The starting design was a nanobody modelled against a DUF2442 domain-containing protein from Chryseobacterium, lying across the target's strands and their neighbouring loops.

Target sequence: MKSFDIKEIIGNKGKIVFDDLSTIDISLGIENNIDNLKEDLLQVELVNGNLLDVGWNPSFDIEGYFNVCVIKDYDWMGPFYLKKCNQWNDLNELIKEAIKFNLEK

Starting nanobody: QVQLQESGGGLVQAGGSLRLSCAASGIIDRLNAVAWYRQTPGKQRERIAIIRISGRINYVDSVKGRFTISRDDAKNTMYLQMNSLIPEDTAVYYCNLGAKIGGEFEEFWGRGTQVTVSS

This is the structural model for those sequences.
């Protein structure tokens, strides 16, 4: 059985504001977790004050996607980083990429 | 849908105080950030105070120590306490709320309230 270790992924690079993602049993795959896949899964205030946000959109919809997003300085109209995926392994890599992108910019 | 309504603006003499209120209606039982902006004619709207989603509060230097942003979640209301007002604080003040709603980041604005500080 596997789950996301969000605390390890984030480390000292941010403060976790909300985390439902780490409680999901990702060994069951997307289809068997669909009832847990909602628009609000992870929110982290990164060390530079930007917001990392992860959600599945549309909620509970097998045709949906993870959105991995960084909002700079709470500029709600234009995410600084936005990428989508629909697989757990890709999500893990996108979260790491988003954090790295935020730190290098 | 979230709607914001400011109150408490008006005319005040330099050195005086005002308290602005911003009542929110609609669904706000999710994490959100709230802010106050102000705008003078011919200038861009400036964010002067924010309570971030994390709860962290920031001010611009021109109001730091004089203005205090706060919120009362039970009343769905945020406030801006403005002390030691100077004529340069004259502006239209807007409240602002940002949140993720329906999978999208949404931003909501009040109509604004005029604050005029006379010398």
């Amino acid at each position: 059985m596997k789950s996301f270790d969000i605390k390890e992924i984030i480390g000292n690079k941010g403060k976790i504001v909300f985390d439902d993602l780490s409680t999901i049993d990702i060994s069951l795959g997307i289809e068997n977790n669909i009832d847990n896949l909602k628009e609000d899964l992870l929110q982290v205030e990164l060390v530079n004050g930007n917001l990392l946000d992860v959600g599945w959109n549309p909620s509970f919809d097998i045709e949906g996607y993870f959105n991995v997003c960084v909002i700079k300085d709470y500029d709600w109209m234009g995410p600084f980083y936005l990428k989508k995926c629909n697989q757990w392994n890709d999500l893990n890599e996108l979260i790491k990429e988003a954090i790295k992108f935020n730190l290098e910019k | 849908q979230v709607q914001l309504q400011e109150s408490g603006g008006g005319l005040v003499q330099a050195g005086g105080s005002l308290r602005l209120s911003c009542a929110a209606s609609g669904i706000i039982d999710r994490l959100n950030a709230v802010a106050w902006y102000r705008q003078t004619p011919g200038k861009q709207r400036e964010r002067i105070a924010i309570i971030r989603i994390s709860g962290r509060i920031n001010y611009v230097d021109s109001v730091k120590g004089r203005f205090t942003i706060s919120r009362d979640d039970a009343k769905n209301t945020m406030y801006l306490q403005m002390n030691s007002l100077i004529p340069e604080d004259t502006a239209v003040y807007y409240c602002n709320l940002g949140a993720k709603i329906g999978g999208e980041f949404e931003e909501f604005w009040g109509r604004g309230t005029q604050v005029t500080v006379s010398s």

Residues are numbered sequentially along each chain, not by an antibody scheme. Every structure and outcome here reflects a computational prediction of the interface, not a laboratory measurement.

The binder's A33, I50, R52 and I53 gathered around target Y74, while F105 and E107 in CDR3 rested against target W76. Its basic side chains met acidic ones: R30 paired with target E39, R47 and R52 with target D73, R56 with target E45, and K100 with target D53.

## Variant 1: S54E and I101T

S54 in CDR2 lay against target E45 and hydrogen-bonded to it, whereas I101 in CDR3 had no lasting contact. With both swapped, predicted affinity fell, and the starting design remained the current lead. No reliable pose emerged. Repulsion between the new glutamate and target E45 was a plausible cause, though the swaps were not separated.

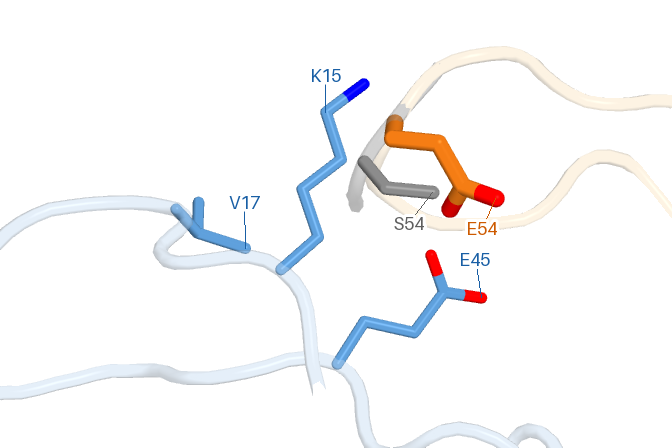
S54E near target K15, V17 and E45, with the old side chain gray, the new one orange and target residues blue. Only one of the repeated predictions is pictured each time, with dashes for its possible hydrogen bonds; the discussion ignores those that don't recur across predictions.

## Variant 2: R52V, I53L and K100Y

In CDR2, R52 bridged to target D73 and touched Y74, and I53 covered target V17, L51 and Y74. In CDR3, K100 engaged target D53 and the backbone of E39. Predicted affinity fell, and the variant could not be placed with confidence. Removing positive charges from an acidic interface probably hurt, but no single swap could be blamed.

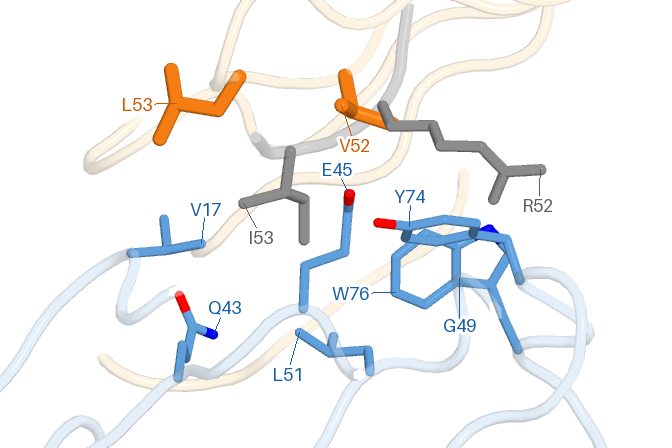
I53L and R52V laid onto the earlier design's pose, with target V17, E45, L51 and Y74.

## Variant 3: R56T and E104V

R56 in CDR2 formed a salt bridge with target E45, and E104 in CDR3 had no regular partner. The swaps raised predicted affinity, making this the current lead. T56 held target E45 through a hydrogen bond, while V104 made no lasting contact. A compact polar group may have sufficed at position 56, or shedding a negative charge may have suited the acidic target.

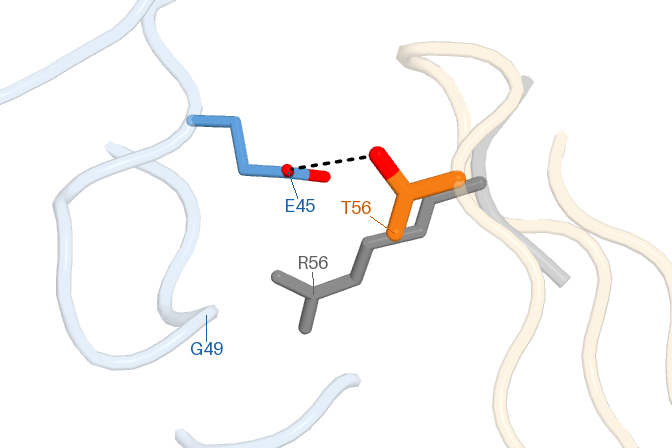
R56T beside target E45 and G49.

## Variant 4: L31I

L31 in CDR1 only grazed target V17 and Q43. Predicted affinity fell with isoleucine, so leucine stayed. The new side chain brushed target F18 and Q43 just as lightly, a shift too faint to explain the result.

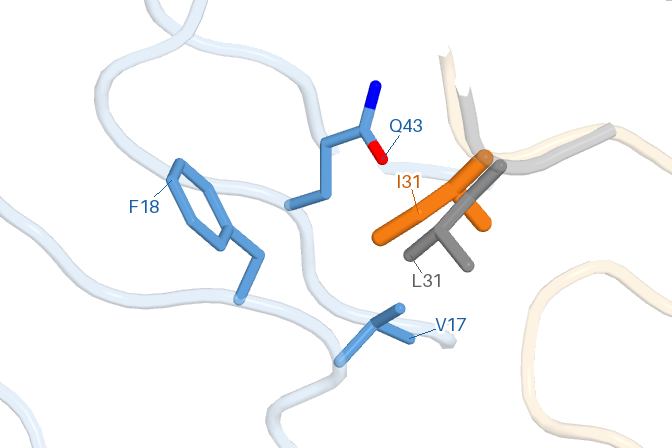
L31I near target V17, F18 and Q43.

## Variant 5: R52L and G102N

In the current lead, R52 paired with target D73, lay against Y74 and hydrogen-bonded to the backbone of target G49. G102 in CDR3 skimmed target E39. Together the swaps lowered predicted affinity. L52 touched target E45 and Y74 without the polar bonds, while N102 still only skimmed target E39. The loss of arginine's charge and hydrogen-bond donors seemed the likelier cause, although glycine's flexibility could also have mattered.

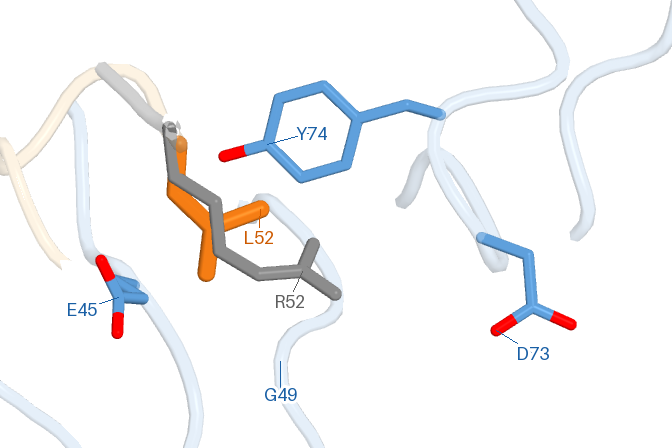
R52L among target E45, G49, D73 and Y74.

## Variant 6: R52L and T56R

These swaps replaced R52, with its links to target G49, D73 and Y74, and T56, which hydrogen-bonded to target E45. Predicted affinity fell. R56 regained its salt bridge with target E45, but L52 merely leaned on target D73. Among other shifts, binder I53 lost its hold on target Y74, and binder D29 approached the like-charged target D40. An arginine at 56 apparently could not stand in for one at 52.

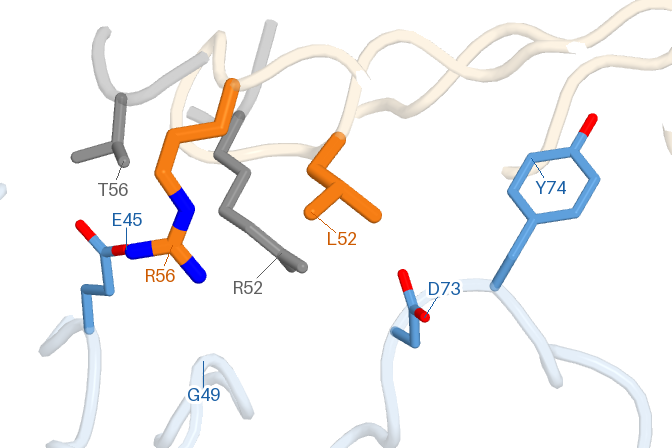
R52L and T56R with target E45, G49, D73 and Y74.

## Variant 7: E107M

E107 in CDR3 rested on target W76. Methionine left predicted affinity essentially unchanged and was not adopted. M107 lay on the same ring, and added contacts elsewhere, including a salt bridge from binder K100 to target D40, brought no net benefit. This suggested that a long side chain could serve here with or without a charge.

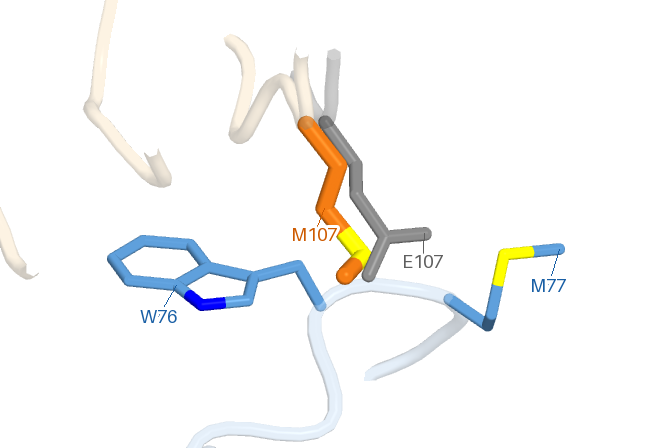
E107M beside target W76 and M77.

## Variant 8: I28F and I53P

I28 in CDR1 had no persistent contact, while I53 touched target V17, Y74 and W76 and made a backbone hydrogen bond to Y74. Predicted affinity rose, and both swaps entered the current lead. F28 found no steady partner, and P53 nestled against target V17, L51 and Y74. Binder S54 gained contact with target K15 and a backbone hydrogen bond to E45, as binder T56 lost its own bond to that glutamate. Proline may have braced CDR2 in a suitable shape, though a contribution from F28 could not be excluded.

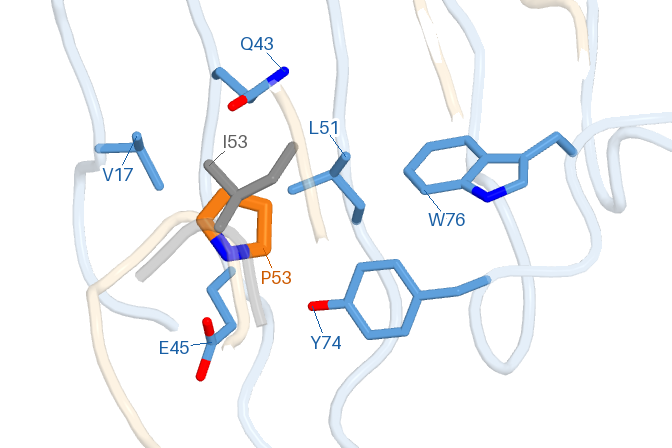
I53P among target V17, L51, Y74 and W76.

## Variant 9: E107D

E107 now lay against target W76 and M77. Shortening it to aspartate lowered predicted affinity, and glutamate was retained. D107 touched the same residues, while distant binder S54 lost its backbone hydrogen bond to target E45. Aspartate offers less nonpolar surface, which may have mattered, but the local contacts gave no clear explanation.

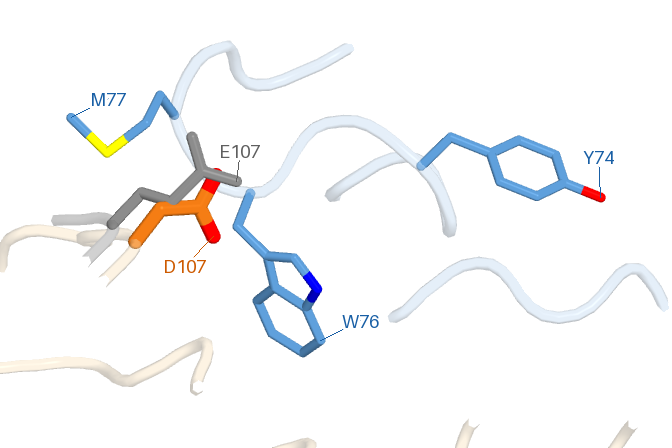
E107D with target Y74, W76 and M77.

## Variant 10: L31I

L31 no longer touched the target consistently in the current lead. With isoleucine, predicted affinity rose, and the swap was carried forward. I31 had no stable contact either, and binder S54 lost its backbone bond to target E45, so the contacts did not account for the gain. The contrast with variant 4 suggested that the swap depended on its surroundings, which now included F28 and P53.

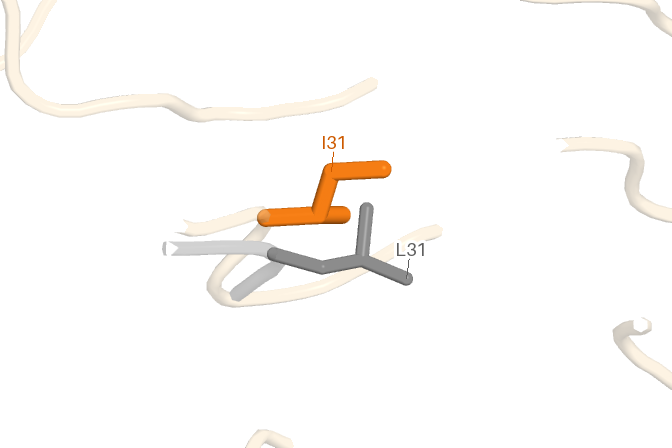
L31I, with no target residue close enough to be drawn.

## Variant 11: R52S, S54P and L97Y

R52 lay against target E45 and Y74, S54 touched target K15 and hydrogen-bonded to E45, and L97 in CDR3 just reached target W76. Predicted affinity fell sharply. S52 kept only target Y74, P54 met target V17 and E45 without the hydrogen bond, and Y97 had no settled contact. Leaving target E45 without its hydroxyl partner and nearby positive charge was a likely cost, and consecutive prolines may have strained CDR2.

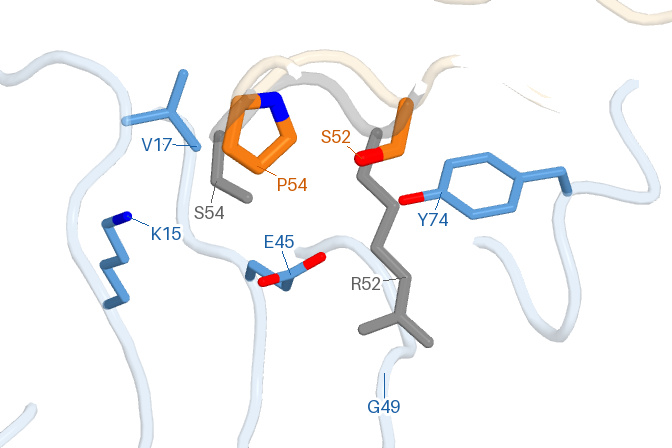
S54P and R52S near target K15, V17, E45 and Y74.

## Variant 12: E107D

With I31 in place, binder E107 still rested on target W76 and M77. The swap to aspartate brought a fall in predicted affinity and was dropped. D107 kept the same partners, leaving the cause unclear. Because nothing was lost elsewhere, the backbone bond that vanished in variant 9 was probably not the whole reason for that earlier fall.

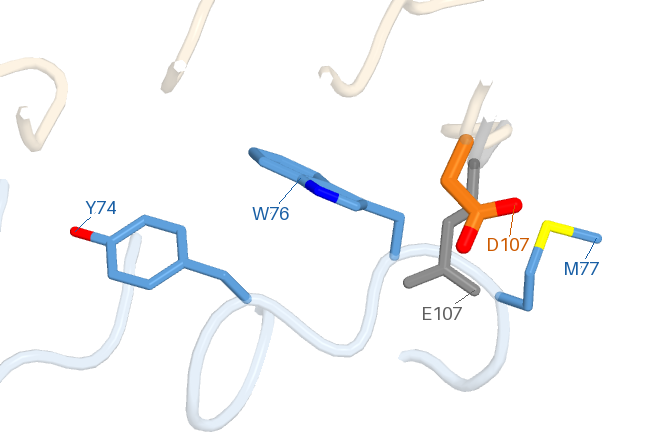
E107D alongside target Y74, W76 and M77.

## Variant 13: L97M and G98L

L97 and G98, near the base of CDR3, each made glancing contact with target W76. A large fall in predicted affinity followed their replacement. M97 had no steady partner, and L98 pressed on target W76. Although some contacts formed elsewhere, binder N32 lost that ring, and binder R47 and G103 lost hydrogen bonds to target D73 and N67, respectively. Bulk in place of glycine may have disturbed the surrounding fit, though M97 could have shared the blame.

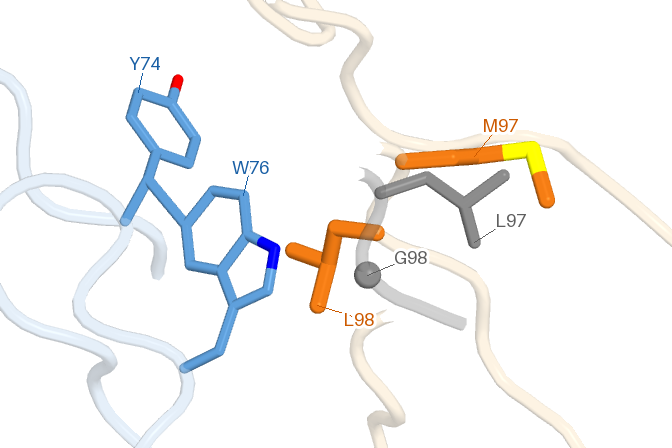
G98L and L97M near target Y74 and W76.

## Variant 14: P53T

P53 sat against target V17, L51 and Y74. On this swap alone, predicted affinity fell steeply. T53 kept target V17 and L51 but lost Y74, and CDR3 gave up its links from G103 to target N67 and from E107 to target M77. The largely nonpolar patch probably suited proline's rigid ring better than a more flexible residue bearing a hydroxyl.

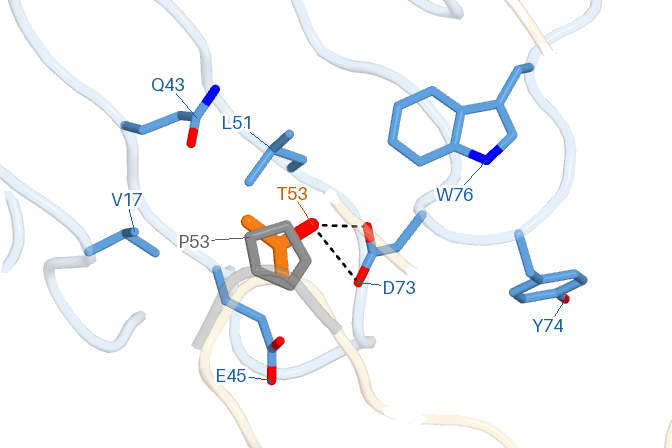
P53T among target V17, Q43, L51 and Y74.

## Variant 15: N58V, I101V and E107D

Neither N58 in CDR2 nor I101 in CDR3 engaged the target steadily, while E107 touched target W76 and M77. Predicted affinity rose, and all three swaps passed into the current lead. The valines made no lasting contact, and D107 kept the same partners. Binder D29 was no longer near the like-charged target E39, although binder R30 and N32 lost contact with target F18 and W76, respectively. Since E107D alone had twice been unfavorable, one or both valines probably helped indirectly, perhaps by adjusting the loops and easing that repulsion.

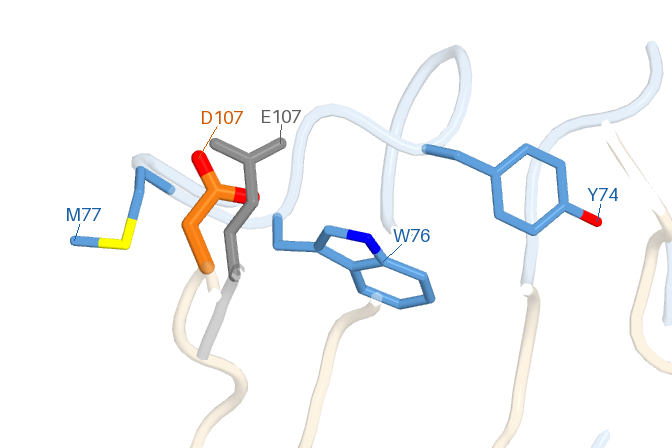
E107D next to target Y74, W76 and M77.

## Variant 16: G98K and G102D

G98 lightly touched target W76, and the backbone of G102 hydrogen-bonded to target N57. With charged residues at both positions, predicted affinity fell. K98 lay on target W76, D102 lost the hydrogen bond, and binder A33, I50 and R52 all parted from target Y74, which binder R47 now touched. As in variant 13, a larger residue at 98 may have gained its contact by displacing others, though its effect was not isolated.

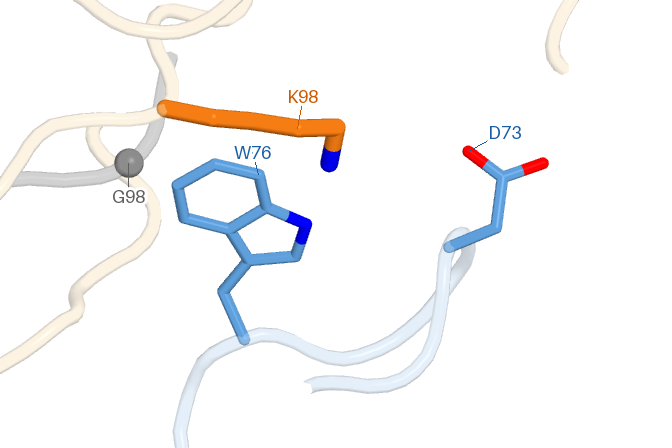
G98K with target D73 and W76, the old binder laid onto the new pose.

## Variant 17: R52M, G102M and F105M

R52 formed a salt bridge with target E45 and touched Y74, G102 bonded through its backbone to target N57, and F105 covered target D53, C69, I71 and W76. Methionine at all three positions made predicted affinity fall greatly, and no dependable pose remained. The combined loss of a positive charge, a flexible backbone and a broad aromatic face probably removed too much support.

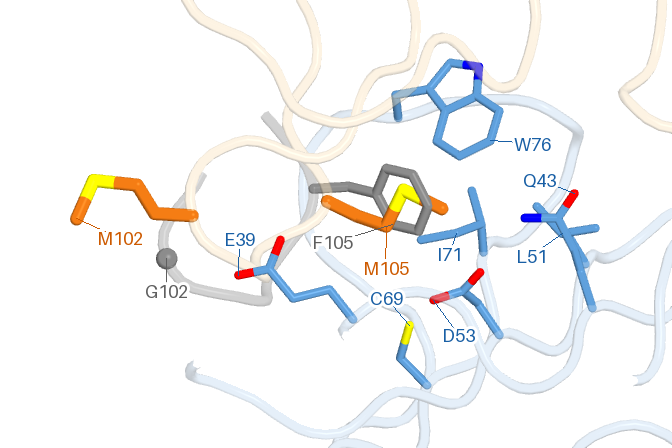
F105M and G102M with target E39, D53, C69, I71 and W76.

## The resulting design

Variant 15 was the best overall, with predicted affinity far above that of the start and a confidently modelled interface. It carried I28F, L31I, I53P, R56T, N58V, I101V, E104V and E107D.

Final sequence: QVQLQESGGGLVQAGGSLRLSCAASGIFDRINAVAWYRQTPGKQRERIAIIRPSGTIVYVDSVKGRFTISRDDAKNTMYLQMNSLIPEDTAVYYCNLGAKVGGVFEDFWGRGTQVTVSS

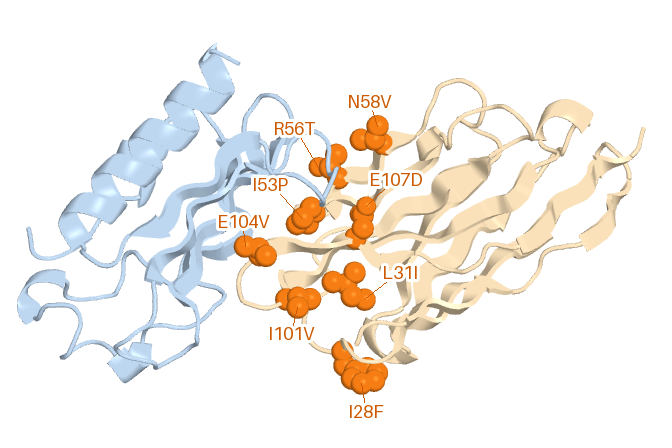
The whole final complex, with the target pale blue, the binder pale orange and side chains that differ from the start as orange spheres.

The predictions favored a binder that fitted closely around target Y74 and W76 and answered the surrounding acids with positive charge. Binder A33, I50, P53 and the aromatic F105 supplied the nonpolar fit, with the most direct evidence supporting proline at 53. Binder R30 paired with target E39, R47 with target D73, R52 with target E45, and K100 with target D40 and D53. A small hydrogen-bonding residue at binder position 54 and glycines at 98, 102 and 103 completed the arrangement, though most of these preferences rested on contacts or grouped swaps.

The predictions disfavored threonine at binder position 53 and, as a lone swap, aspartate at 107. They also went against every variant that removed R52, replaced S54, or enlarged G98 or G102. Added bulk against target W76 was best avoided when it came at the expense of the surrounding hydrogen bonds or the fit around target Y74.